A methionine on one of the target's helices lies at the edge of this binding site, which extends across helical side chains to loops bearing cysteines and aspartates. The target is a cysteine-rich domain-containing protein from Sulfolobales, possibly a single domain of it, and the binder is a 75-residue minibinder. All structures and binding outcomes here are model predictions, not measurements.

Target sequence: MSIRINNPYGKVAFYPGCSLDGMGKPYDVSLALVAKDLGLEYEKIEDYNCCGALEVKNVNTMAGLLLPARNLSLARQMGADTIMSACPGCHYSLSRTHYYMTKYPKLREKVNAYLEKMGEKGYDMKLLMIHAVEFIYNTVGPEGVKARVKRPLNGLKVAPYYGCLYARPKQYILTGYMKIKDDPERPFFMDKLLEATGAEVVPFEAKTMCCGGPHVYSDINVALNLEARILKEARRNGAELLIVDCPLGGVAFETNMNKIAEIYGEDLRMPVVYFSQLLAFAFGHSPEEALLNANLTNPMTVLKRYL

Starting binder: DYIDFFYYLLRESKHSPRRLFFILEVIYLAFKDDKDDKEVKDLKKEVKKVVDELEKKYPDKGDERFRRLEKLYFN

Structure prediction before any mutation:
Amino acid sequence: MSIRINNPYGKVAFYPGCSLDGMGKPYDVSLALVAKDLGLEYEKIEDYNCCGALEVKNVNTMAGLLLPARNLSLARQMGADTIMSACPGCHYSLSRTHYYMTKYPKLREKVNAYLEKMGEKGYDMKLLMIHAVEFIYNTVGPEGVKARVKRPLNGLKVAPYYGCLYARPKQYILTGYMKIKDDPERPFFMDKLLEATGAEVVPFEAKTMCCGGPHVYSDINVALNLEARILKEARRNGAELLIVDCPLGGVAFETNMNKIAEIYGEDLRMPVVYFSQLLAFAFGHSPEEALLNANLTNPMTVLKRYL
Amino acid sequence: DYIDFFYYLLRESKHSPRRLFFILEVIYLAFKDDKDDKEVKDLKKEVKKVVDELEKKYPDKGDERFRRLEKLYFN
């Protein structure tokens, strides 16, 4: 099968983000399967650290820059031209750090001096920044995905949830120079990749709502309420699966699902799947190969009809 | 709250001395001006235990990064 690849990104370093005690593994494994099937290459960053998301910045501004800056430096040290993030929150954190270090030379000098004092190499501002969904969309597109489908998902209704940090704020997201970015208000790249499998993307205005993510320790009741509202809209529009583009977001919905169902209604319960898992499944990989059996929300209750 | 996230950072980093040196310095920087909070004091106690464990296992006892951590956390 011939898949047209337009790869403007050069050498791509993959930043998987926080491991969450291994709960992000299904994303990593399935993304690697998808990339292989599409002829796409990337290399995982060695010895990366958690980006600190919003928590560290809210405690101390310099600490909040140092965590992502070390990861940007590591990507450059491996010779990468582009850093690809698994999670929108990580993508945001890396992009914001790049933005500030580019725009404020004195701050850049301070951040790099701290890195070098701490035994790390400074960051040189020479990375493009992209999310894994954007990588696939901009290299092979929906047509490349469609050409690789071996298990059509016709009749499957899905709600693609991007989160609030995938393409916003534009100020930071656009700094890493890439002309083709998803729409910040109504993103559609994942929608089109999922549709290419034969799946039906339902109307889903909540796709960019903040869910509170893995910040359960800030206020669990707020997070549960936001997640319930997202699930409620997905359900009302006929979705059978919530599709996520973030290990942290996926873990948040999955670990909270029982509590959401208890508080807000059993009818809101919905299996949660990473977009890479659904693509791998559509490409003919077994549920075991795509680690669909490891998801806490048991997506095979829905997906078994395609076996 | 934010404190639980820093415990997570320690746990994630404990298997890589290079990463651990960096994370321990970032934690110091984040809380250097917060001396009275009980949860910060508890975190700093855990950090000191981590530094002691790193000292026992680290092959180069004279590494400047280790000397720097000792100054930051033990005076």
């Amino acid at each position: 099968m011939s898949i047209r690849i337009n790869n403007p990104y050069g050498k791509v370093a993959f930043y998987p983000g926080c491991s969450l005690d291994g709960m992000g593994k299904p994303y990593d494994v399935s993304l690697a399967l998808v990339a292989k099937d599409l002829g796409l290459e990337y290399e995982k960053i060695e010895d990366y650290n958690c980006c600190g998301a919003l928590e560290v910045k809210n405690v101390n501004t310099m600490a909040g820059l140092l965590l992502p800056a070390r990861n940007l430096s590591l990507a450059r040290q491996m010779g990468a031209d582009t850093i690809m993030s698994a999670c929108p929150g990580c993508h945001y954190s890396l992009s914001r750090t790049h933005y500030y270090m580019t725009k404020y030379p004195k701050l850049r000098e301070k951040v790099n001096a701290y890195l070098e004092k701490m035994g790390e190499k400074g960051y040189d501002m020479k990375l493009l920044m992209i999310h894994a969904v954007e990588f696939i969309y901009n290299t092979v597109g929906p047509e490349g995905v469609k050409a690789r489908v071996k298990r059509p998902l016709n009749g499957l209704k899905v709600a693609p949830y991007y989160g609030c940090l995938y393409a916003r704020p534009k100020q930071y997201i656009l700094t890493g120079y890439m002309k083709i970015k998803d729409d910040p208000e109504r993103p559609f790249f994942m929608d089109k990749l999922l549709e290419a499998t034969g799946a039906e993307v339902v109307p889903f205005e909540a796709k960019t709502m903040c869910c509170g993510g893995p910040h359960v320790y800030s206020d669990i009741n707020v997070a549960l309420n936001l997640e319930a509202r997202i699930l409620k809209e997905a359900r009302r529009n006929g979705a059978e699966l919530l599709i996520v583009d973030c290990p942290l977001g996926g873990v948040a919905f999955e670990t909270n699902m029982n509590k959401i169902a208890e508080i807000y209604g059993e009818d809101l319960r919905m299996p949660v799947v990473y977009f890479s898992q659904l693509l791998a499944f559509a490409f003919g990989h077994s549920p075991e190969e795509a680690l669909l059996n490891a998801n806490l929300t048991n997506p095979m209750t829905v997906l078994k009809r395609y076996l | 709250d934010y404190i639980d996230f820093f415990y997570y950072l320690l746990r994630e980093s404990k298997h890589s001395p290079r990463r651990l040196f960096f994370i321990l310095e970032v934690i110091y920087l984040a809380f250097k001006d917060d001396k009275d909070d009980k949860e910060v004091k508890d975190l700093k106690k855990e950090v000191k235990k981590v530094v002691d464990e790193l000292e026992k296992k680290y092959p180069d006892k004279g590494d400047e990064r280790f000397r720097r951590l000792e100054k930051l956390y033990f005076n």

Every mutation is in the binder. Each design is compared with the baseline, the best sequence up to that point.

## Design 1: positions 25 and 33

Glu25→Phe with Asp33→Ser is expected to reduce affinity. The new ring keeps the glutamate's contact with target Met118 and adds Tyr114, while position 33 holds no lasting contact either way. Binder Arg19 and Leu29 slip from target Tyr48 and Met62, respectively, but the cause of the decline is unclear.

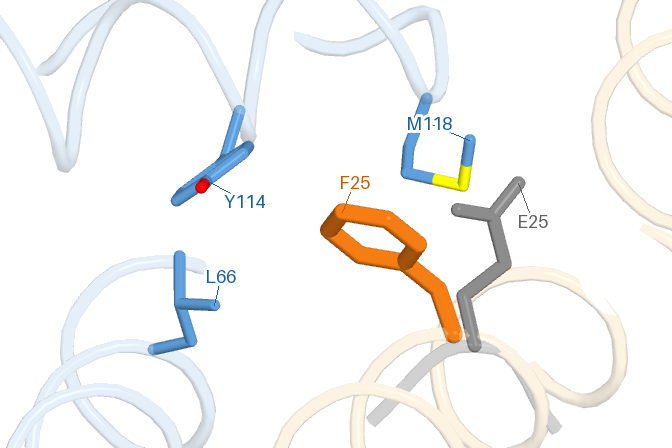
Glu25→Phe near Tyr114 and Met118, with the old side chain gray, the new one orange and target residues blue. Only one of the repeated predictions is pictured each time, with dashes for its possible hydrogen bonds; a bond that most other predictions lack is treated as absent in the text.

## Design 2: positions 1, 9 and 25

Together, Asp1→Tyr, Leu9→Ile and Glu25→Ile are expected to reduce affinity sharply. Tyr1 gains a hydrogen bond to the backbone of target Ser218, and the isoleucines preserve contacts with target Cys50 and Met118. Binder Arg19 no longer rests against target Asp47 and Tyr48, though this hardly explains so large a loss.

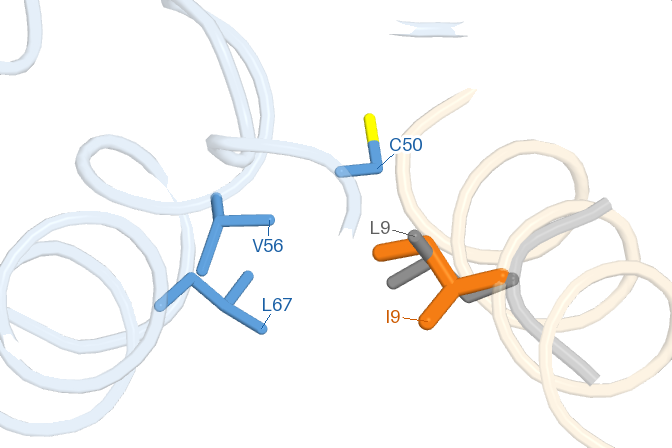
Leu9→Ile beside target Cys50, Val56 and Leu67.

## Design 3: positions 22 and 65

A large drop in affinity is expected from Phe22→Met and Arg65→Tyr. Phe22 sits among target Asn49, Leu66, Leu67, Arg70, Leu115 and Met118, and methionine gives up Asn49, Leu67 and Leu115. A flexible chain probably fills this largely hydrophobic pocket less well than a ring. Tyr65 also loses the arginine's faint contact with the target.

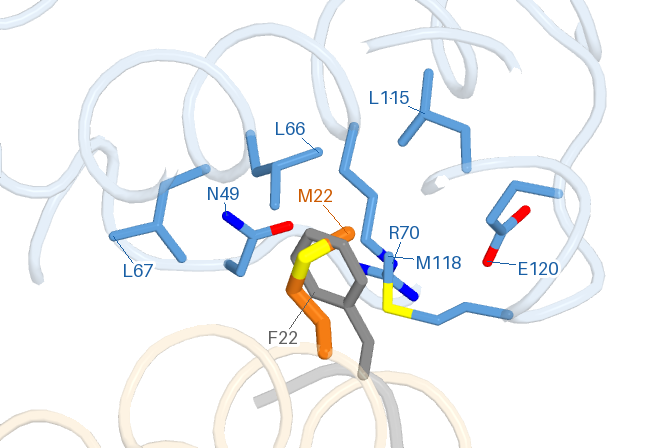
Phe22→Met among target Leu66, Leu67, Arg70, Leu115 and Met118.

## Design 4: positions 2, 5 and 68

The combination of Tyr2→Pro, Phe5→Tyr and Arg68→Ile is expected to reduce affinity. Proline keeps target Val59 but loses Glu55 and Asn58. Tyr5 leaves target Cys50, Gly52 and Val56, retaining Glu55 and reaching Tyr217, while Ile68 falls away from target Lys117. Poorer coverage by the binder's first helix is a plausible cause.

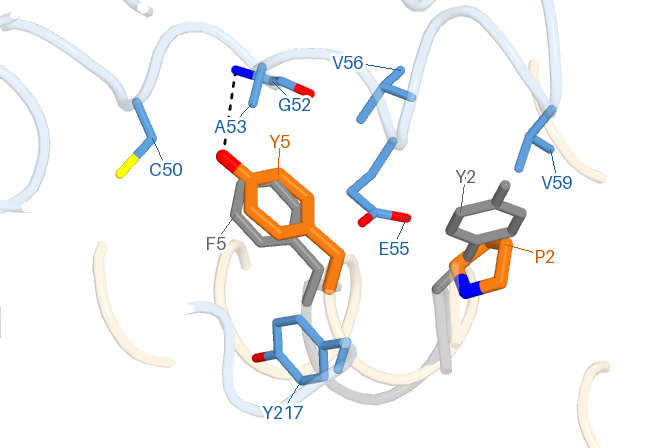
Phe5→Tyr and Tyr2→Pro near target Cys50, Glu55, Val56, Val59 and Tyr217.

## Design 5: positions 8, 11 and 22

With Tyr8→Val, Arg11→Glu and Phe22→Trp, affinity is expected to fall steeply. Valine loses the tyrosine's contact with target Cys18 and its hydrogen bond to the Leu20 backbone. Glu11 forfeits a salt bridge to target Asp21. Trp22 trades target Asn49 and Leu67 for Tyr114 and a hydrogen bond to the Leu66 backbone. These effects cannot be separated here.

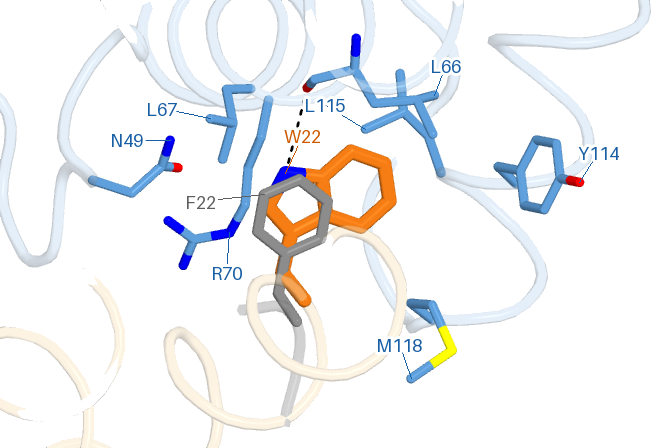
Phe22→Trp among target Leu66, Arg70, Tyr114, Leu115 and Met118.

## Design 6: positions 22 and 68

Phe22→Leu and Arg68→Glu are expected to reduce affinity greatly. Leucine retains most of the pocket but no longer reaches target Leu115, which methionine also missed, suggesting that depth matters. Glu68 forms no salt bridge with target Lys117 despite its opposite charge. Binder Tyr8, Glu12 and Arg19 also lose hydrogen bonds to the target backbone.

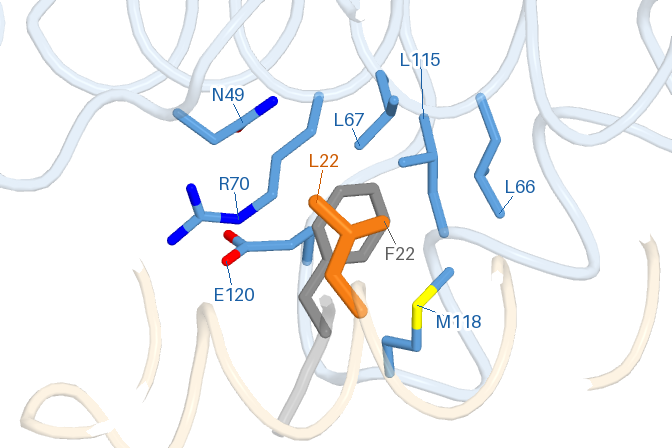
Phe22→Leu with target Asn49, Leu66, Leu67, Arg70 and Leu115.

## Design 7: positions 29 and 31

Leu29→Met with Phe31→Ile is expected to leave affinity about the same. Met29 keeps the backbone hydrogen bond to target Asn60 and the contacts with Met62 and Tyr114, and adds Leu66. Ile31 loses target Val59, and binder Phe6 leaves Val56 and Val59. The gain may offset the losses, or these contacts may matter little.

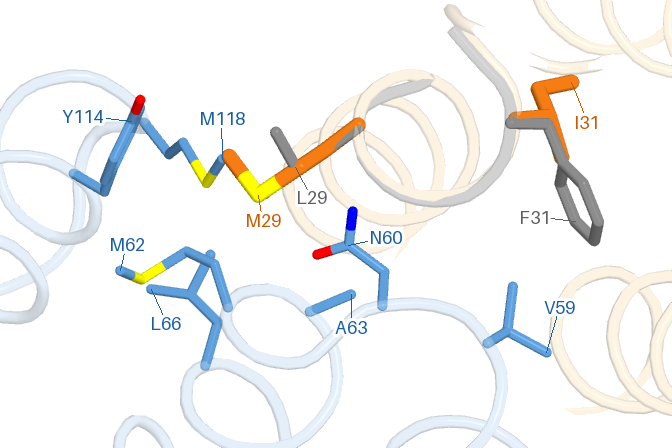
Leu29→Met and Phe31→Ile near target Val59, Asn60, Met62, Leu66 and Tyr114.

## Design 8: positions 25 and 68

Pairing Glu25→Phe with Arg68→Ile is expected to enhance affinity. Where glutamate met only target Met118, Phe25 spreads across Tyr114, Lys117 and Met118. Ile68 removes a positive charge beside target Lys117 and lies against both that residue and Met118.

Each mutation appeared earlier, with other partners, in a design predicted to bind less well. They may work jointly, covering the aromatic ring, methionine and lysine stem with a continuous nonpolar surface. Both carry forward into the new baseline.

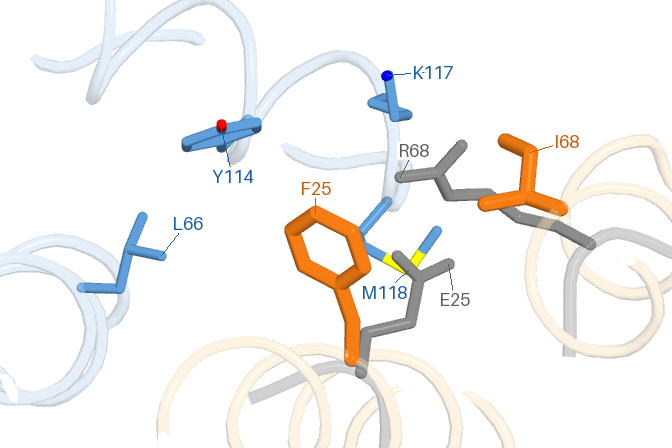
Glu25→Phe and Arg68→Ile around target Tyr114, Lys117 and Met118.

## Design 9: positions 9, 19 and 25

Leu9→Tyr, Arg19→Phe and Phe25→Met are expected to reduce affinity substantially. Phe19 stays against target Asn49 and Arg70 but cannot reproduce the arginine's salt bridge to Asp47 or its hydrogen bond to the Tyr48 backbone. Met25 loses target Lys117. Tyr9 gains hydrogen bonds to the backbone of target Cys50 and Gly52, apparently too little to compensate.

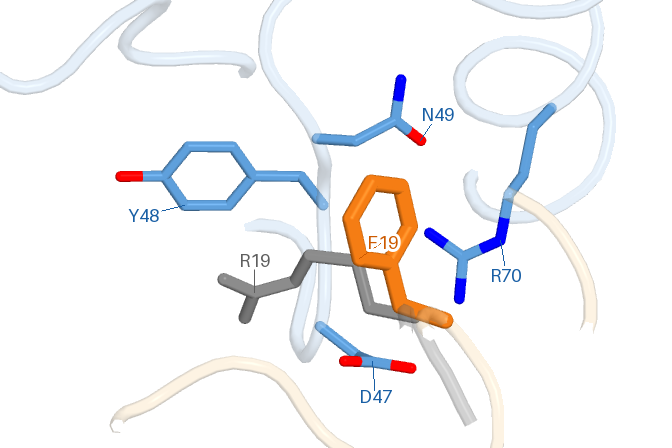
Arg19→Phe beside target Asp47, Tyr48, Asn49 and Arg70.

## Design 10: positions 12 and 65

Much lower affinity is expected for Glu12→Gln with Arg65→Glu. In the baseline, Glu12 hydrogen-bonds to the backbone of target Ser19 and Cys50, whereas glutamine only grazes the area. A carboxylate may be the better partner for these backbone groups. Glu65 also gives up the arginine's contact with target Met118, so either mutation could be responsible.

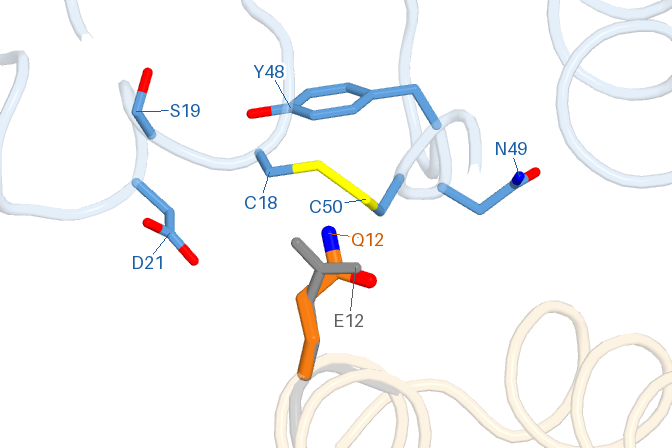
Glu12→Gln near target Ser19, Asp21, Asn49 and Cys50.

## Design 11: positions 12, 19 and 31

Glu12→Asp, Arg19→Ser and Phe31→Ala are expected to reduce affinity. Asp12 keeps the charge but seems too short for the glutamate's backbone hydrogen bonds. Ser19 lacks the length and charge to pair with target Asp47, and Ala31 loses target Val59. Shortening these side chains plausibly costs reach at each site.

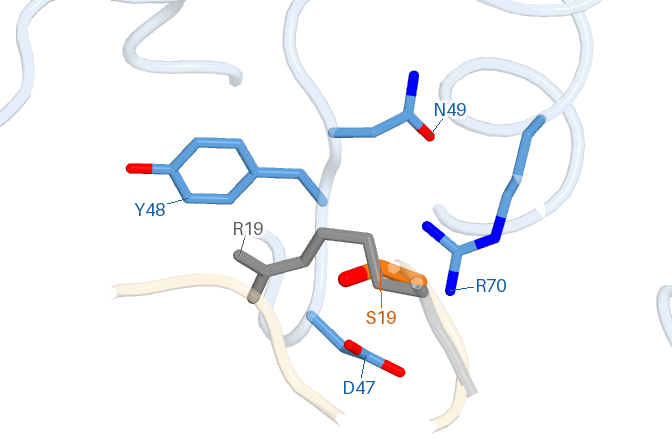
Arg19→Ser near target Asp47, Tyr48, Asn49 and Arg70.

## Design 12: positions 1 and 11

Little change in affinity is expected from Asp1→Gly and Arg11→Glu. In this baseline, Asp1 and Arg11 only brush target Ser218 and Asp21, respectively, so there is little to lose when their replacements stand clear. Binder Tyr8 also loses its hydrogen bond to the target Leu20 backbone, at no evident cost.

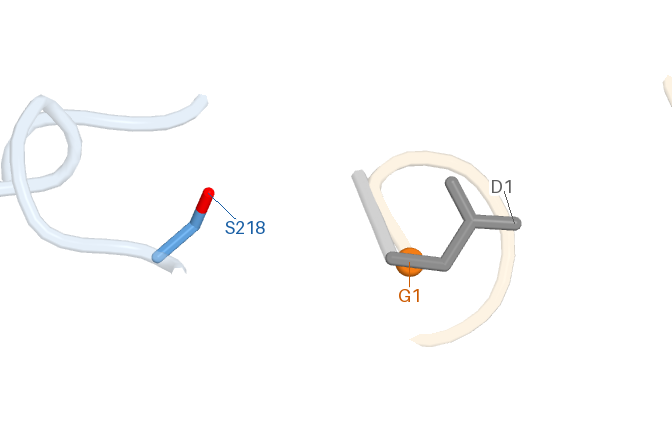
Asp1→Gly beside target Ser218.

## Design 13: positions 5, 8 and 67

Affinity is expected to decline with Phe5→Tyr, Tyr8→Trp and Arg67→Glu. Tyr5 keeps the phenylalanine's contacts and adds a hydrogen bond to the target Gly52 backbone. Trp8 stays against target Cys18 and Cys50 but loses the tyrosine's bonds to the Ser19 and Leu20 backbone. Binder position 67 remains off the interface. Both designs with Tyr5 fare worse, hinting that its hydroxyl is unwelcome, though neither isolates it.

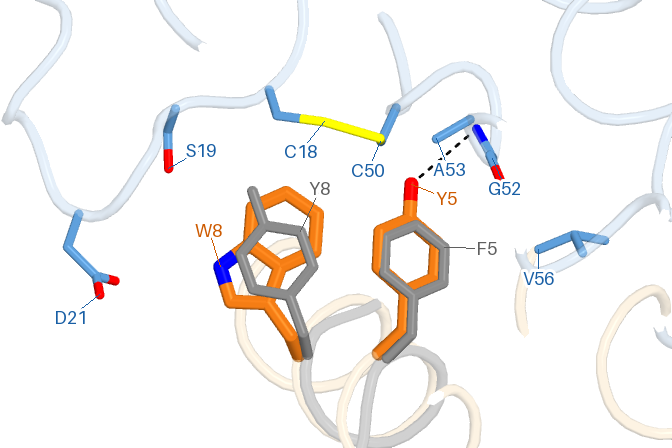
Phe5→Tyr and Tyr8→Trp near target Cys18, Ser19, Cys50, Gly52 and Val56.

## Design 14: positions 8 and 22

Tyr8→Val with Phe22→Trp is expected to leave affinity essentially unchanged. Val8 loses all the tyrosine's contacts. Trp22 gives up target Leu67 but still reaches Leu115, adding Tyr114 and a hydrogen bond to the Leu66 backbone. A large aromatic therefore appears acceptable here.

The same pair fares far worse in design 5, which includes Arg11→Glu and uses the earlier baseline. The salt bridge that Arg11 makes there may matter, but the contacts do not settle this.

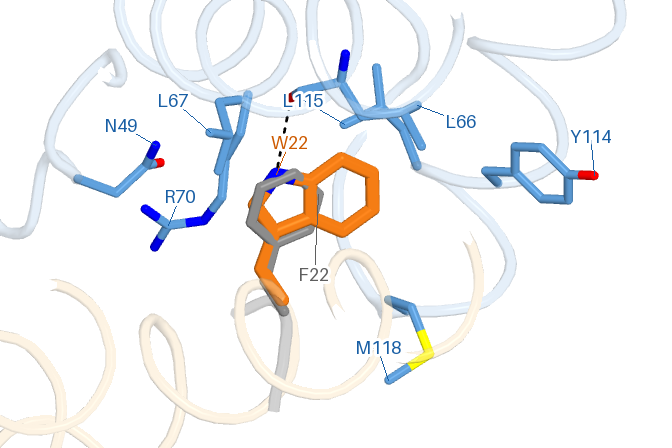
Phe22→Trp with target Leu66, Leu67, Tyr114, Leu115 and Met118.

## Design 15: positions 21, 29 and 34

Phe21→Ser, Leu29→Ile and Asp34→Leu are expected to enhance affinity. Ile29 loses the backbone hydrogen bond to target Asn60 but keeps Tyr114 and adds Met62, while binder Asp33 now bonds to Asn60. Leu34, replacing an aspartate with no lasting contact, takes over target Val59 from binder Phe31. Position 21 only skims target Met118 before and after. Better nonpolar coverage may explain the gain, and all three mutations carry forward.

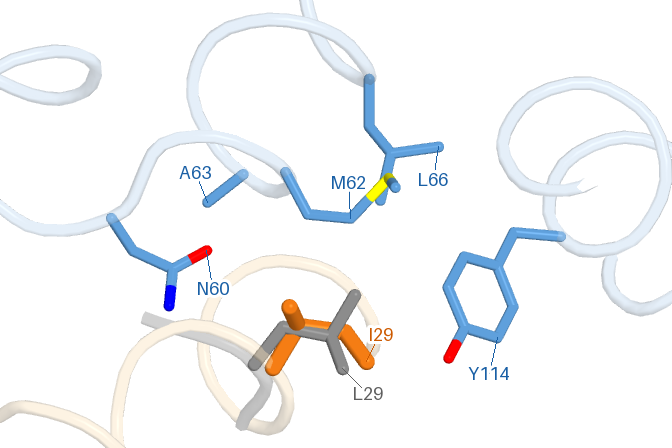
Leu29→Ile near target Asn60, Met62 and Tyr114.

## The final design

Design 15 is the best overall, with a confidently predicted interface and higher expected affinity than the starting binder. It carries Phe21→Ser, Glu25→Phe, Leu29→Ile, Asp34→Leu and Arg68→Ile.

Final binder: DYIDFFYYLLRESKHSPRRLSFILFVIYIAFKDLKDDKEVKDLKKEVKKVVDELEKKYPDKGDERFRILEKLYFN

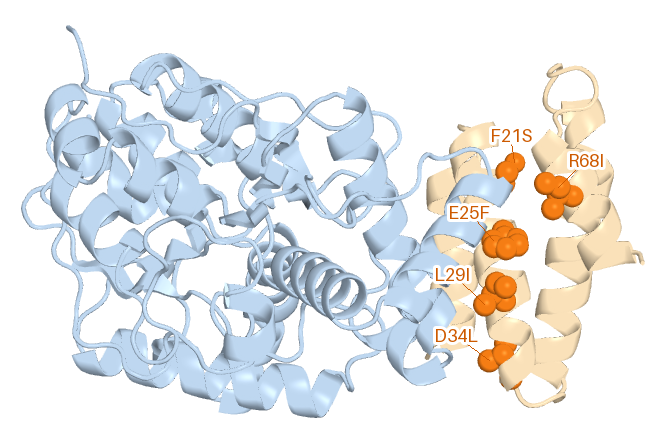
The final complex, with the target pale blue, the binder pale orange and side chains that differ from the start as orange spheres.

## What the target asks of a binder

Because mutations always come in groups, preferences at single positions remain inferences. The predictions favor a large aromatic at binder position 22, reaching target Leu115 in the pocket lined by Leu66, Arg70 and Met118. Around it they favor nonpolar side chains: Phe25 and Ile68 together over target Tyr114, Lys117 and Met118, Ile29 against Met62, and Leu34 against Val59. Binder Val26, never varied, covers target Ala63, Leu66 and Leu67.

Along the target's loops, the predictions favor keeping Phe5 and Leu9 against Cys50, and Arg19 for its reach to Asp47 and the Tyr48 backbone. Glutamate is preferred at binder position 12, although its backbone hydrogen bonds are absent from the final model. Binder positions 1, 8 and 11 appear more tolerant, depending on context.

The predictions argue against smaller nonaromatic residues at position 22, against replacing Glu12 or Arg19 with shorter or uncharged side chains, and more tentatively against replacing Arg65 or placing tyrosine at position 5. They do not reward an added hydrogen bond when it comes with lost packing or a broken salt bridge elsewhere.